The starting design is a nanobody of 122 residues, modelled with its three binding loops (CDR1, CDR2 and CDR3) against the β-strands of its target. That target is a protein with a cytosolic fatty-acid binding domain, from the tapeworm family Diphyllobothriidae, and the sequence shown may be just one domain of it. All structures and binding outcomes here come from computation, and none has been measured.

Target: MDAFVGSWKLENSVGYEDYLARIGVGLITRKALNGVKPTLTISLLGEKYVMKEESKIKSTVTVFEMGVPFDELTPAGQPVKSVITLEGLEMKQVQTGPLKKIEITRVVDGANLKTVIRVDEITCQRTYMRLM

Starting nanobody: EVQLQASGGGLVQAGGSLRLSCAASGSSFILFYGAWYRQSPGKERELVAKSLGGLISYADSVKGRFTISNDAAKNTVDLQMNSLKPEDTAVYYCNAEIILGPRSTGDVEKVWGQGTQVTVSS

A model of the two together, with the target as the first chain:
């Protein structure tokens, strides 16, 4: 199911600054990141997914295959091992670092892509609107 | 240290076809974005086609005639140009974005190939 494929513009964000602080992003940087509304583009390249998130201050690209572990950096620049899977209608990502486990769930609901990020007791919700 | 090699240009009569190829080489990288631009004398460089993974778009002037394709296994970005017109005459440049090293995220390197001349005679 490629319901996730497309371009998505951030519309609403709750708890993102708290999430960034918990994972170690400094005050100036997390204020800047919380102040932009990036575009997330998800596409297929063979058996791999390409997720590109762009804003005027930062661009991040993730290339992965479902169920295959890969290395990436958190927004704080810390290395983690990540695995992304499809479980029913949910795209679930688990990031495992030396100190923390971060769980990210993505669901497409009509014209919205809803993302929930969980670390410790913190929950961050980010909702994107489909641009196509 | 990734390098792009563009090839496939030349002289062709109107109505003909050419295939441009852009091959990336280097150590340990992932090519996730490819694009072709063109520049005619006295004009700004314009985007012709782009591919972000499998999401593709074309300039209006080439829709239906040109096809961009990415081959992740070969690290190539090709442009098949059919039904060529004299106004397609230009130097064509390939552009790619890559991720270096063992991580699947991080710094993106933008790489340009050398131009390849396409000349379409009437």

Residues are numbered sequentially along each chain, not by an antibody scheme. The nanobody's CDR1 lies over target Val50, Val61 and Val63. Its CDR2 follows the target strand that begins at Thr41, while CDR3 reaches from target Lys52 across Val61 to the stretch around Phe70. Each variant is made from, and compared with, the working design, which is the best one so far.

## Variant 1: binder Gly106

The mutation p.Gly106Pro replaces a CDR3 glycine that only grazes target Val61. When we introduce it, the prediction is much looser binding.

The variant has no reliable modelled pose. Proline restricts the backbone and lacks an amide hydrogen, so it may deny the loop a shape or a hydrogen bond that glycine allows. Gly106 stays.

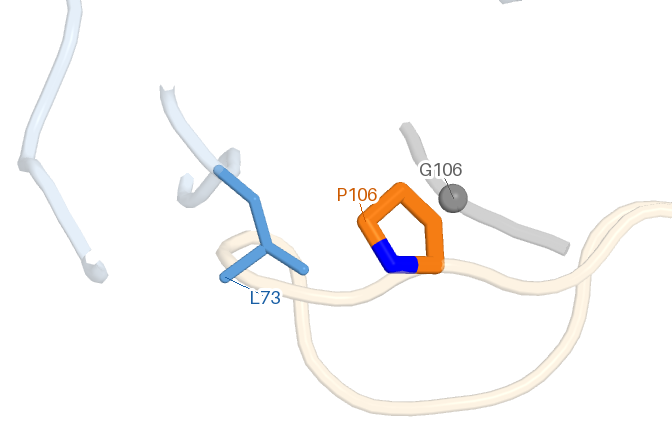
Close-up of p.Gly106Pro laid onto the earlier design's pose near target Leu73, with the old side chain gray, the new one orange and the target's residues blue. The close-ups each come from a single predicted structure, whose polar contacts are dashed; the text counts only contacts that most of the models share.

## Variant 2: binder Thr105

Thr105, in CDR3, rests against target Val61, Thr62 and Glu72. The short version for p.Thr105Ile: likely worse binding.

Again the model finds no dependable placement. Isoleucine keeps threonine's branching but exchanges its hydroxyl for a larger hydrocarbon group, which probably suits the polar Thr62 and Glu72 less well. The threonine is retained.

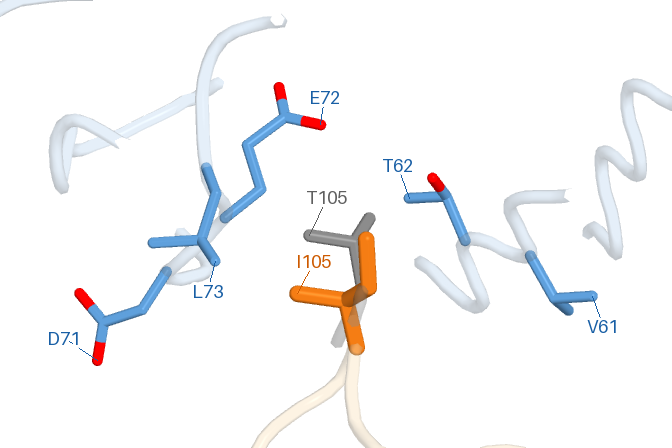
Close-up of p.Thr105Ile with target Val61, Thr62, Asp71, Glu72 and Leu73.

## Variant 3: binder Leu55

In CDR2, p.Leu55Val shortens a side chain that lies against target Gly6 and Ser43. Set against the working design, this variant is predicted to be a weaker binder.

Its pose is too uncertain for contacts to be read. Glycine leaves the target's backbone exposed, and valine may be too short to cover that surface as leucine does. The mutation is dropped.

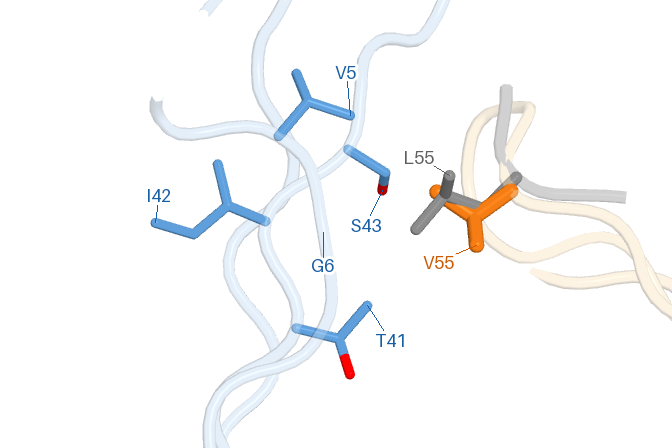
Close-up of p.Leu55Val with target Val5, Gly6, Thr41, Ile42 and Ser43.

## Variant 4: binder Gly54

Gly54, in CDR2, makes a main-chain hydrogen bond with the backbone of target Leu44. If we introduce p.Gly54Arg, the model gives tighter binding.

Arginine keeps that bond and also packs against Leu44, and the backbones of binder Arg54 and Leu55 now both hydrogen-bond to target Ser43. The gain plausibly comes from a loop seated more closely on the strand, perhaps helped by a positive charge near target Asp2. Arg54 enters the working design.

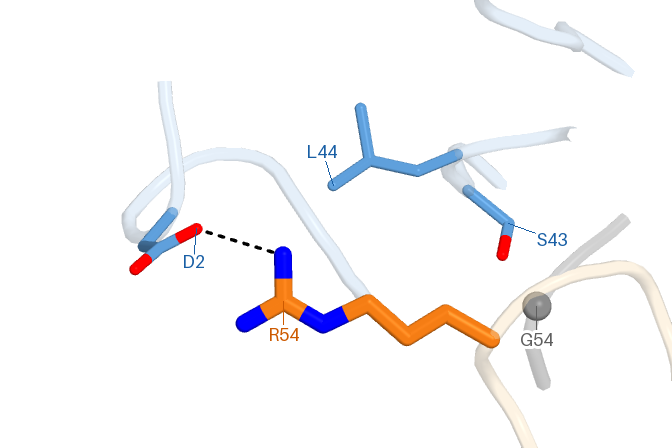
Close-up of p.Gly54Arg with target Asp2, Ser43 and Leu44.

## Variant 5: binder Asp107

Asp107, in CDR3, brushes target Lys58 and Ser59. For p.Asp107Pro, the expected result is essentially no change in binding.

The proline makes no lasting contact with the target. Losing the acid at no apparent cost suggests that its attraction to Lys58 contributes little. Proline's effect evidently depends on its place in the loop, since it is tolerated here but not one residue earlier. With nothing gained, Asp107 remains.

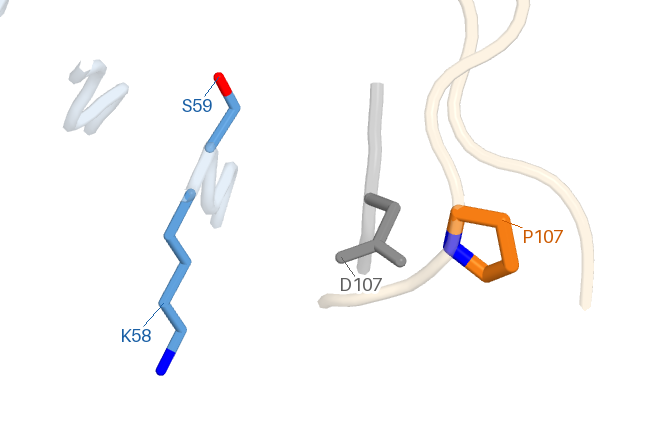
Close-up of p.Asp107Pro with target Lys58 and Ser59.

## Variant 6: binder Leu55

In the working design, Leu55 covers target Val5, Gly6 and Ser43, and its backbone bonds to Ser43. The p.Leu55Phe variant is computed to be a far weaker binder.

Phenylalanine touches the same residues, but the hydrogen bond is gone. The rigid ring may push the backbone away from the strand. Since the smaller valine also fares worse, this site appears to select for leucine's size and shape, and leucine stays.

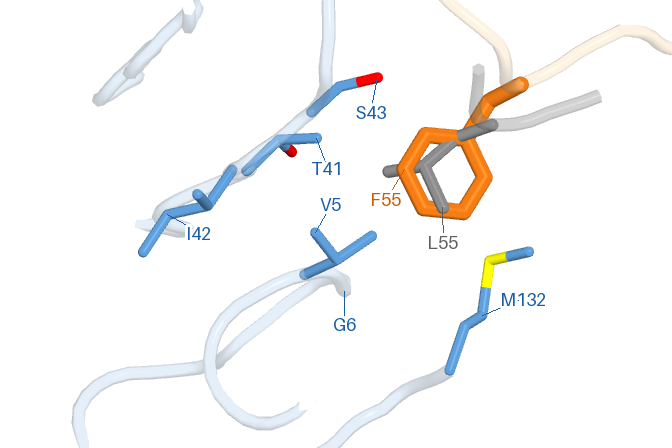
Close-up of p.Leu55Phe with target Val5, Gly6, Thr41, Ile42, Ser43 and Met132.

## Variant 7: binder Phe32

Phe32, in CDR1, sits on the hydrophobic side chains of target Val50 and Val61. Introducing p.Phe32Trp leads to much looser predicted binding.

No convincing pose emerges. Tryptophan is also aromatic, but its fused rings may be too bulky for the space between the loops and the sheet. Phe32 is kept.

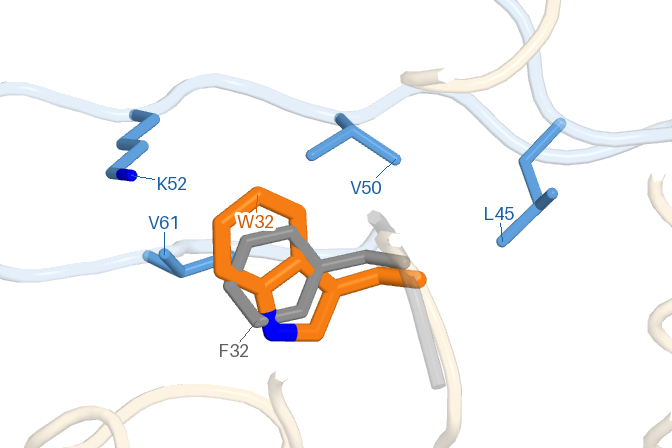
Close-up of p.Phe32Trp with target Leu45, Val50, Lys52 and Val61.

## Variant 8: binder Asp107

The mutation p.Asp107Glu lengthens the acidic side chain that skims target Lys58 and Ser59. In short, binding is likely unchanged.

Glutamate lightly touches these residues and target Thr60. Next door, binder Val108 gains packing on Thr60 and a backbone hydrogen bond with Ser59, although the contacts do not explain why this brings no benefit. Position 107 seems permissive, and the working design keeps its aspartate.

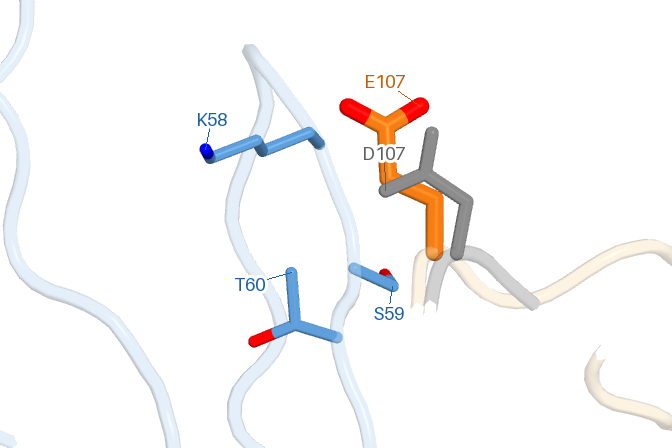
Close-up of p.Asp107Glu with target Lys58, Ser59 and Thr60.

## Variant 9: binder Ile30

Ile30, in CDR1, makes hydrophobic contact with target Val63. Compared with the working design, the p.Ile30Asp variant is modelled as a much weaker binder.

Aspartate gives up that contact and forms a salt bridge with target Lys48, while binder Arg103 picks up packing on target Leu73. A surface ion pair competes with water, and it probably cannot repay the cost of putting a charge beside a hydrophobic patch. The mutation is discarded.

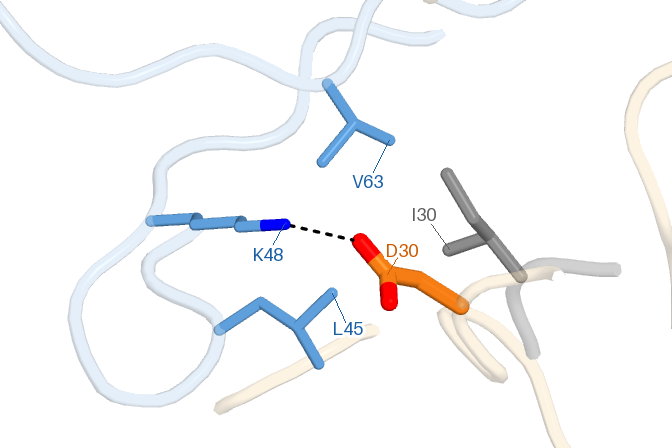
Close-up of p.Ile30Asp with target Leu45, Lys48 and Val63.

## Variant 10: binder Glu97

Glu97, in CDR3, forms a salt bridge with target Lys52. If we introduce p.Glu97Met, we see looser binding in the prediction.

Methionine finds no stable partner on the target. Further along the loop, binder Ile99 shifts from target Val61 to Val63, and binder Gly106 loses a backbone hydrogen bond that it makes with Val61 in the working design. The salt bridge may therefore help position CDR3 as well as supply attraction. Glu97 stays.

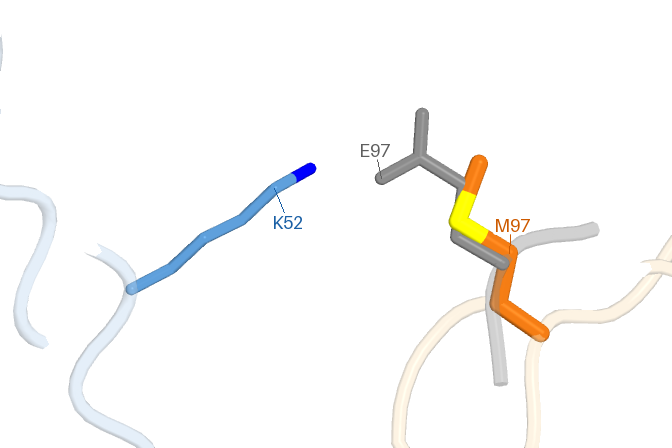
Close-up of p.Glu97Met with target Lys52.

## Variant 11: binder Arg54

Arg54 packs against target Leu44 and hydrogen-bonds through its backbone to Ser43 and Leu44. The verdict on p.Arg54Tyr: likely worse binding.

Tyrosine preserves all these contacts, so they do not account for the difference. Arginine's flexibility, or its charge near target Asp2, may offer something that neither tyrosine nor glycine can. Arginine is retained.

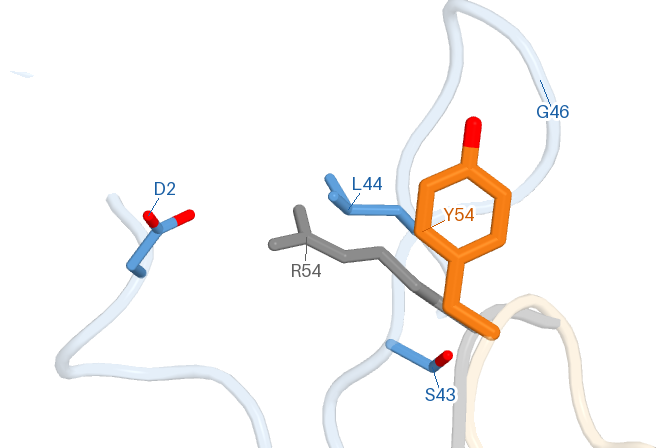
Close-up of p.Arg54Tyr with target Asp2, Ser43, Leu44 and Gly46.

## Variant 12: binder Leu52

Leu52, in CDR2, lies against target Thr41, Val50 and Lys52, with a backbone hydrogen bond to Ser43. The p.Leu52Phe variant is predicted to be a stronger binder than the working design.

Phenylalanine keeps these interactions and extends its packing to Ser43. The flat ring probably covers the sheet more fully, including the hydrocarbon part of the target's lysine. Unlike the same exchange at position 55, this one leaves the backbone bond intact. Phe52 joins Arg54 in the working design.

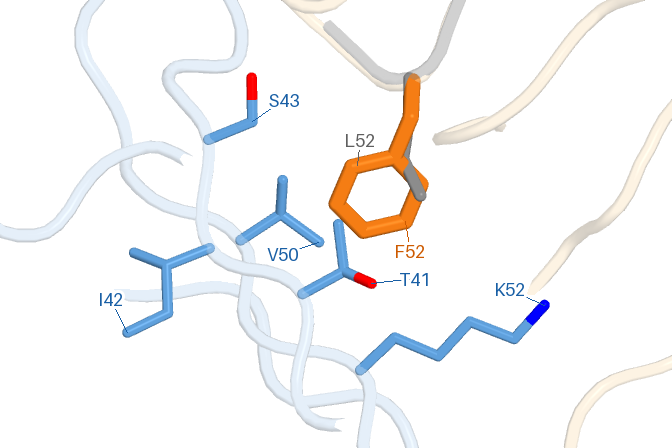
Close-up of p.Leu52Phe with target Thr41, Ile42, Ser43, Val50 and Lys52.

## Variant 13: binder Ser104

Ser104, in CDR3, pairs its backbone with that of target Val63 and touches Phe70. With p.Ser104Ala introduced, predicted binding holds steady.

Alanine makes the same contacts. The position seems to work through its main chain and a small side chain, with the hydroxyl dispensable. The mutation offers no advantage and is not carried forward.

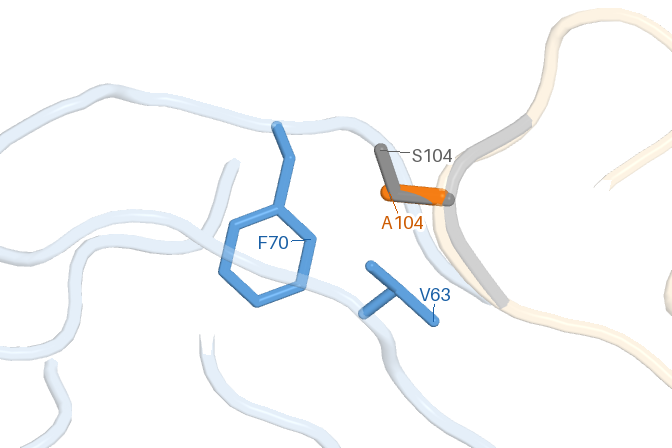
Close-up of p.Ser104Ala with target Val63 and Phe70.

## Variant 14: binder Tyr33

Tyr33, in CDR1, has no persistent contact with the target. The short version for p.Tyr33Gly: binding is likely about the same.

Glycine makes no contact either, but the interface adjusts. Binder Phe32 reaches target Leu45, and binder Val108 reaches target Lys52. Meanwhile binder Ile30 leaves target Val63, and binder Glu97 comes near the like charge of target Glu54. These gains and losses may roughly cancel. Tyr33 remains.

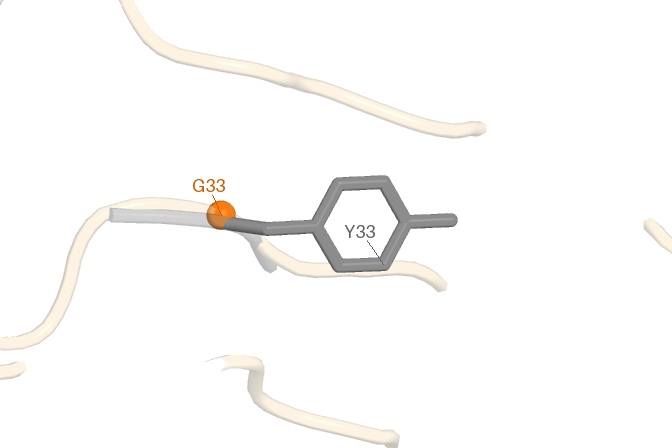
Close-up of p.Tyr33Gly, with no target residue near enough to be drawn.

## Variant 15: binder Phe32

Here p.Phe32Trp is made in a design that now carries Phe52, with the original Phe32 still resting on target Val50 and Val61. Set against the working design, the variant is expected to be a weaker binder.

This time there is a pose to inspect, in which tryptophan touches target Leu45 and Lys52 as well as both valines. Touching more residues need not mean fitting better, and the losses in both backgrounds suggest that the larger ring crowds the site. Phenylalanine stays.

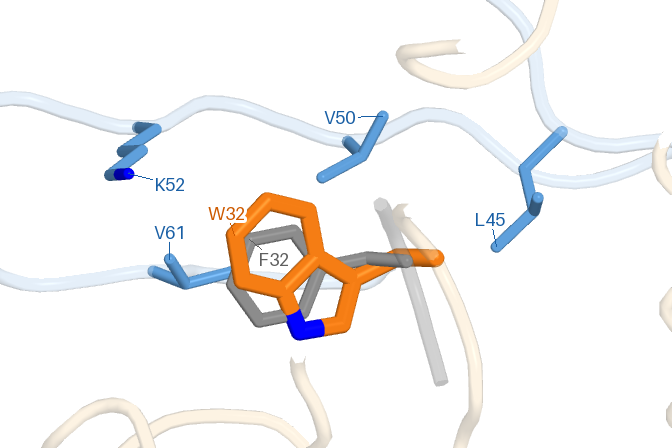
Close-up of p.Phe32Trp with target Leu45, Val50, Lys52 and Val61.

## Variant 16: binder Ile99

Ile99, in CDR3, rests on target Val61. If we introduce p.Ile99Leu, the computed result is much tighter binding.

Leucine spans target Val61 and Val63. Binder Phe32 also gains contact with target Leu45, while binder Val108 packs against target Lys52 and forms a backbone hydrogen bond with Ser59. Leucine is an isomer of isoleucine that branches one carbon farther from the backbone, and this shape probably lets the loops settle better onto the sheet. Some of those neighbouring contacts also appear in neutral variants, which points to leucine's own fit as important. Leu99 is adopted.

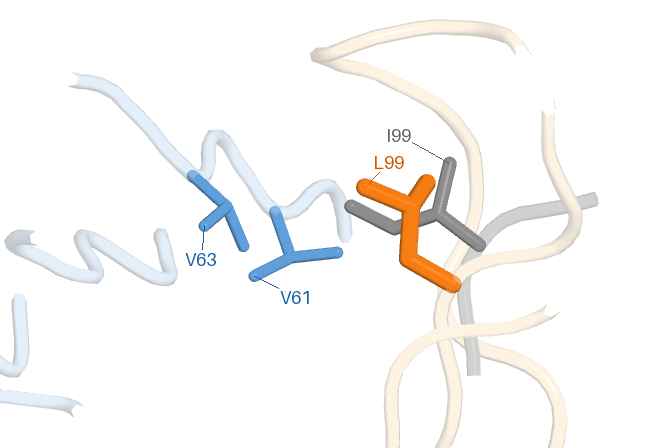
Close-up of p.Ile99Leu with target Val61 and Val63.

## The final design

The best design overall combines p.Leu52Phe, p.Gly54Arg and p.Ile99Leu. It is predicted to bind far better than the starting nanobody, and its interface is modelled with confidence. In this model, binder Arg54 forms a salt bridge with Asp2, in a helix of the target, and binder Thr105 hydrogen-bonds to target Thr62 and the backbone of Val61.

Final nanobody: EVQLQASGGGLVQAGGSLRLSCAASGSSFILFYGAWYRQSPGKERELVAKSFGRLISYADSVKGRFTISNDAAKNTVDLQMNSLKPEDTAVYYCNAEILLGPRSTGDVEKVWGQGTQVTVSS

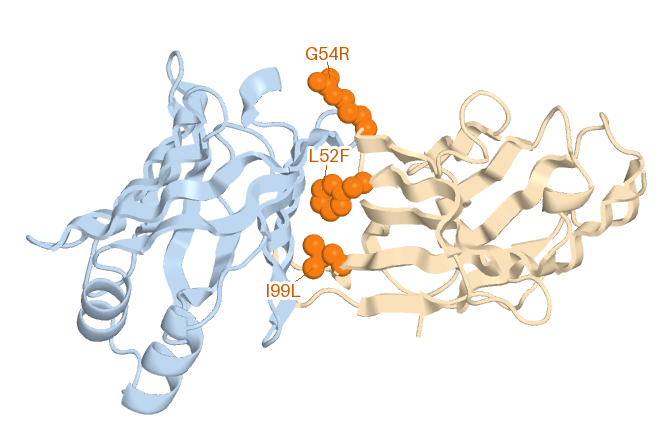
The whole final complex, with the target pale blue, the binder pale orange and the side chains that differ from the start as orange spheres.

## What this target asks of a binder

The predictions favor well-fitted hydrophobic side chains over the target's Leu45, Val50, Val61 and Val63, supplied by binder Ile30, Phe32 and Leu99. In CDR2, they favor an aromatic ring at binder position 52, a long basic side chain at 54 and leucine at 55, with the backbone bonded to target Ser43 and Leu44.

In CDR3, they favor an acid at binder position 97 to meet target Lys52 and a small polar threonine at 105. Binder Ser104, Gly106 and Val108 pair their backbones with target Val63, Val61 and Ser59, respectively. Binder positions 33, 104 and 107 tolerate the replacements tried, without gaining from them.

The predictions disfavor an acid at binder position 30, tryptophan at 32, tyrosine in place of Arg54, valine or phenylalanine at 55, hydrophobic replacements for Glu97 or Thr105, and proline at 106. Across this surface, they favor added packing where it fits the sheet and leaves the backbone hydrogen bonds in place.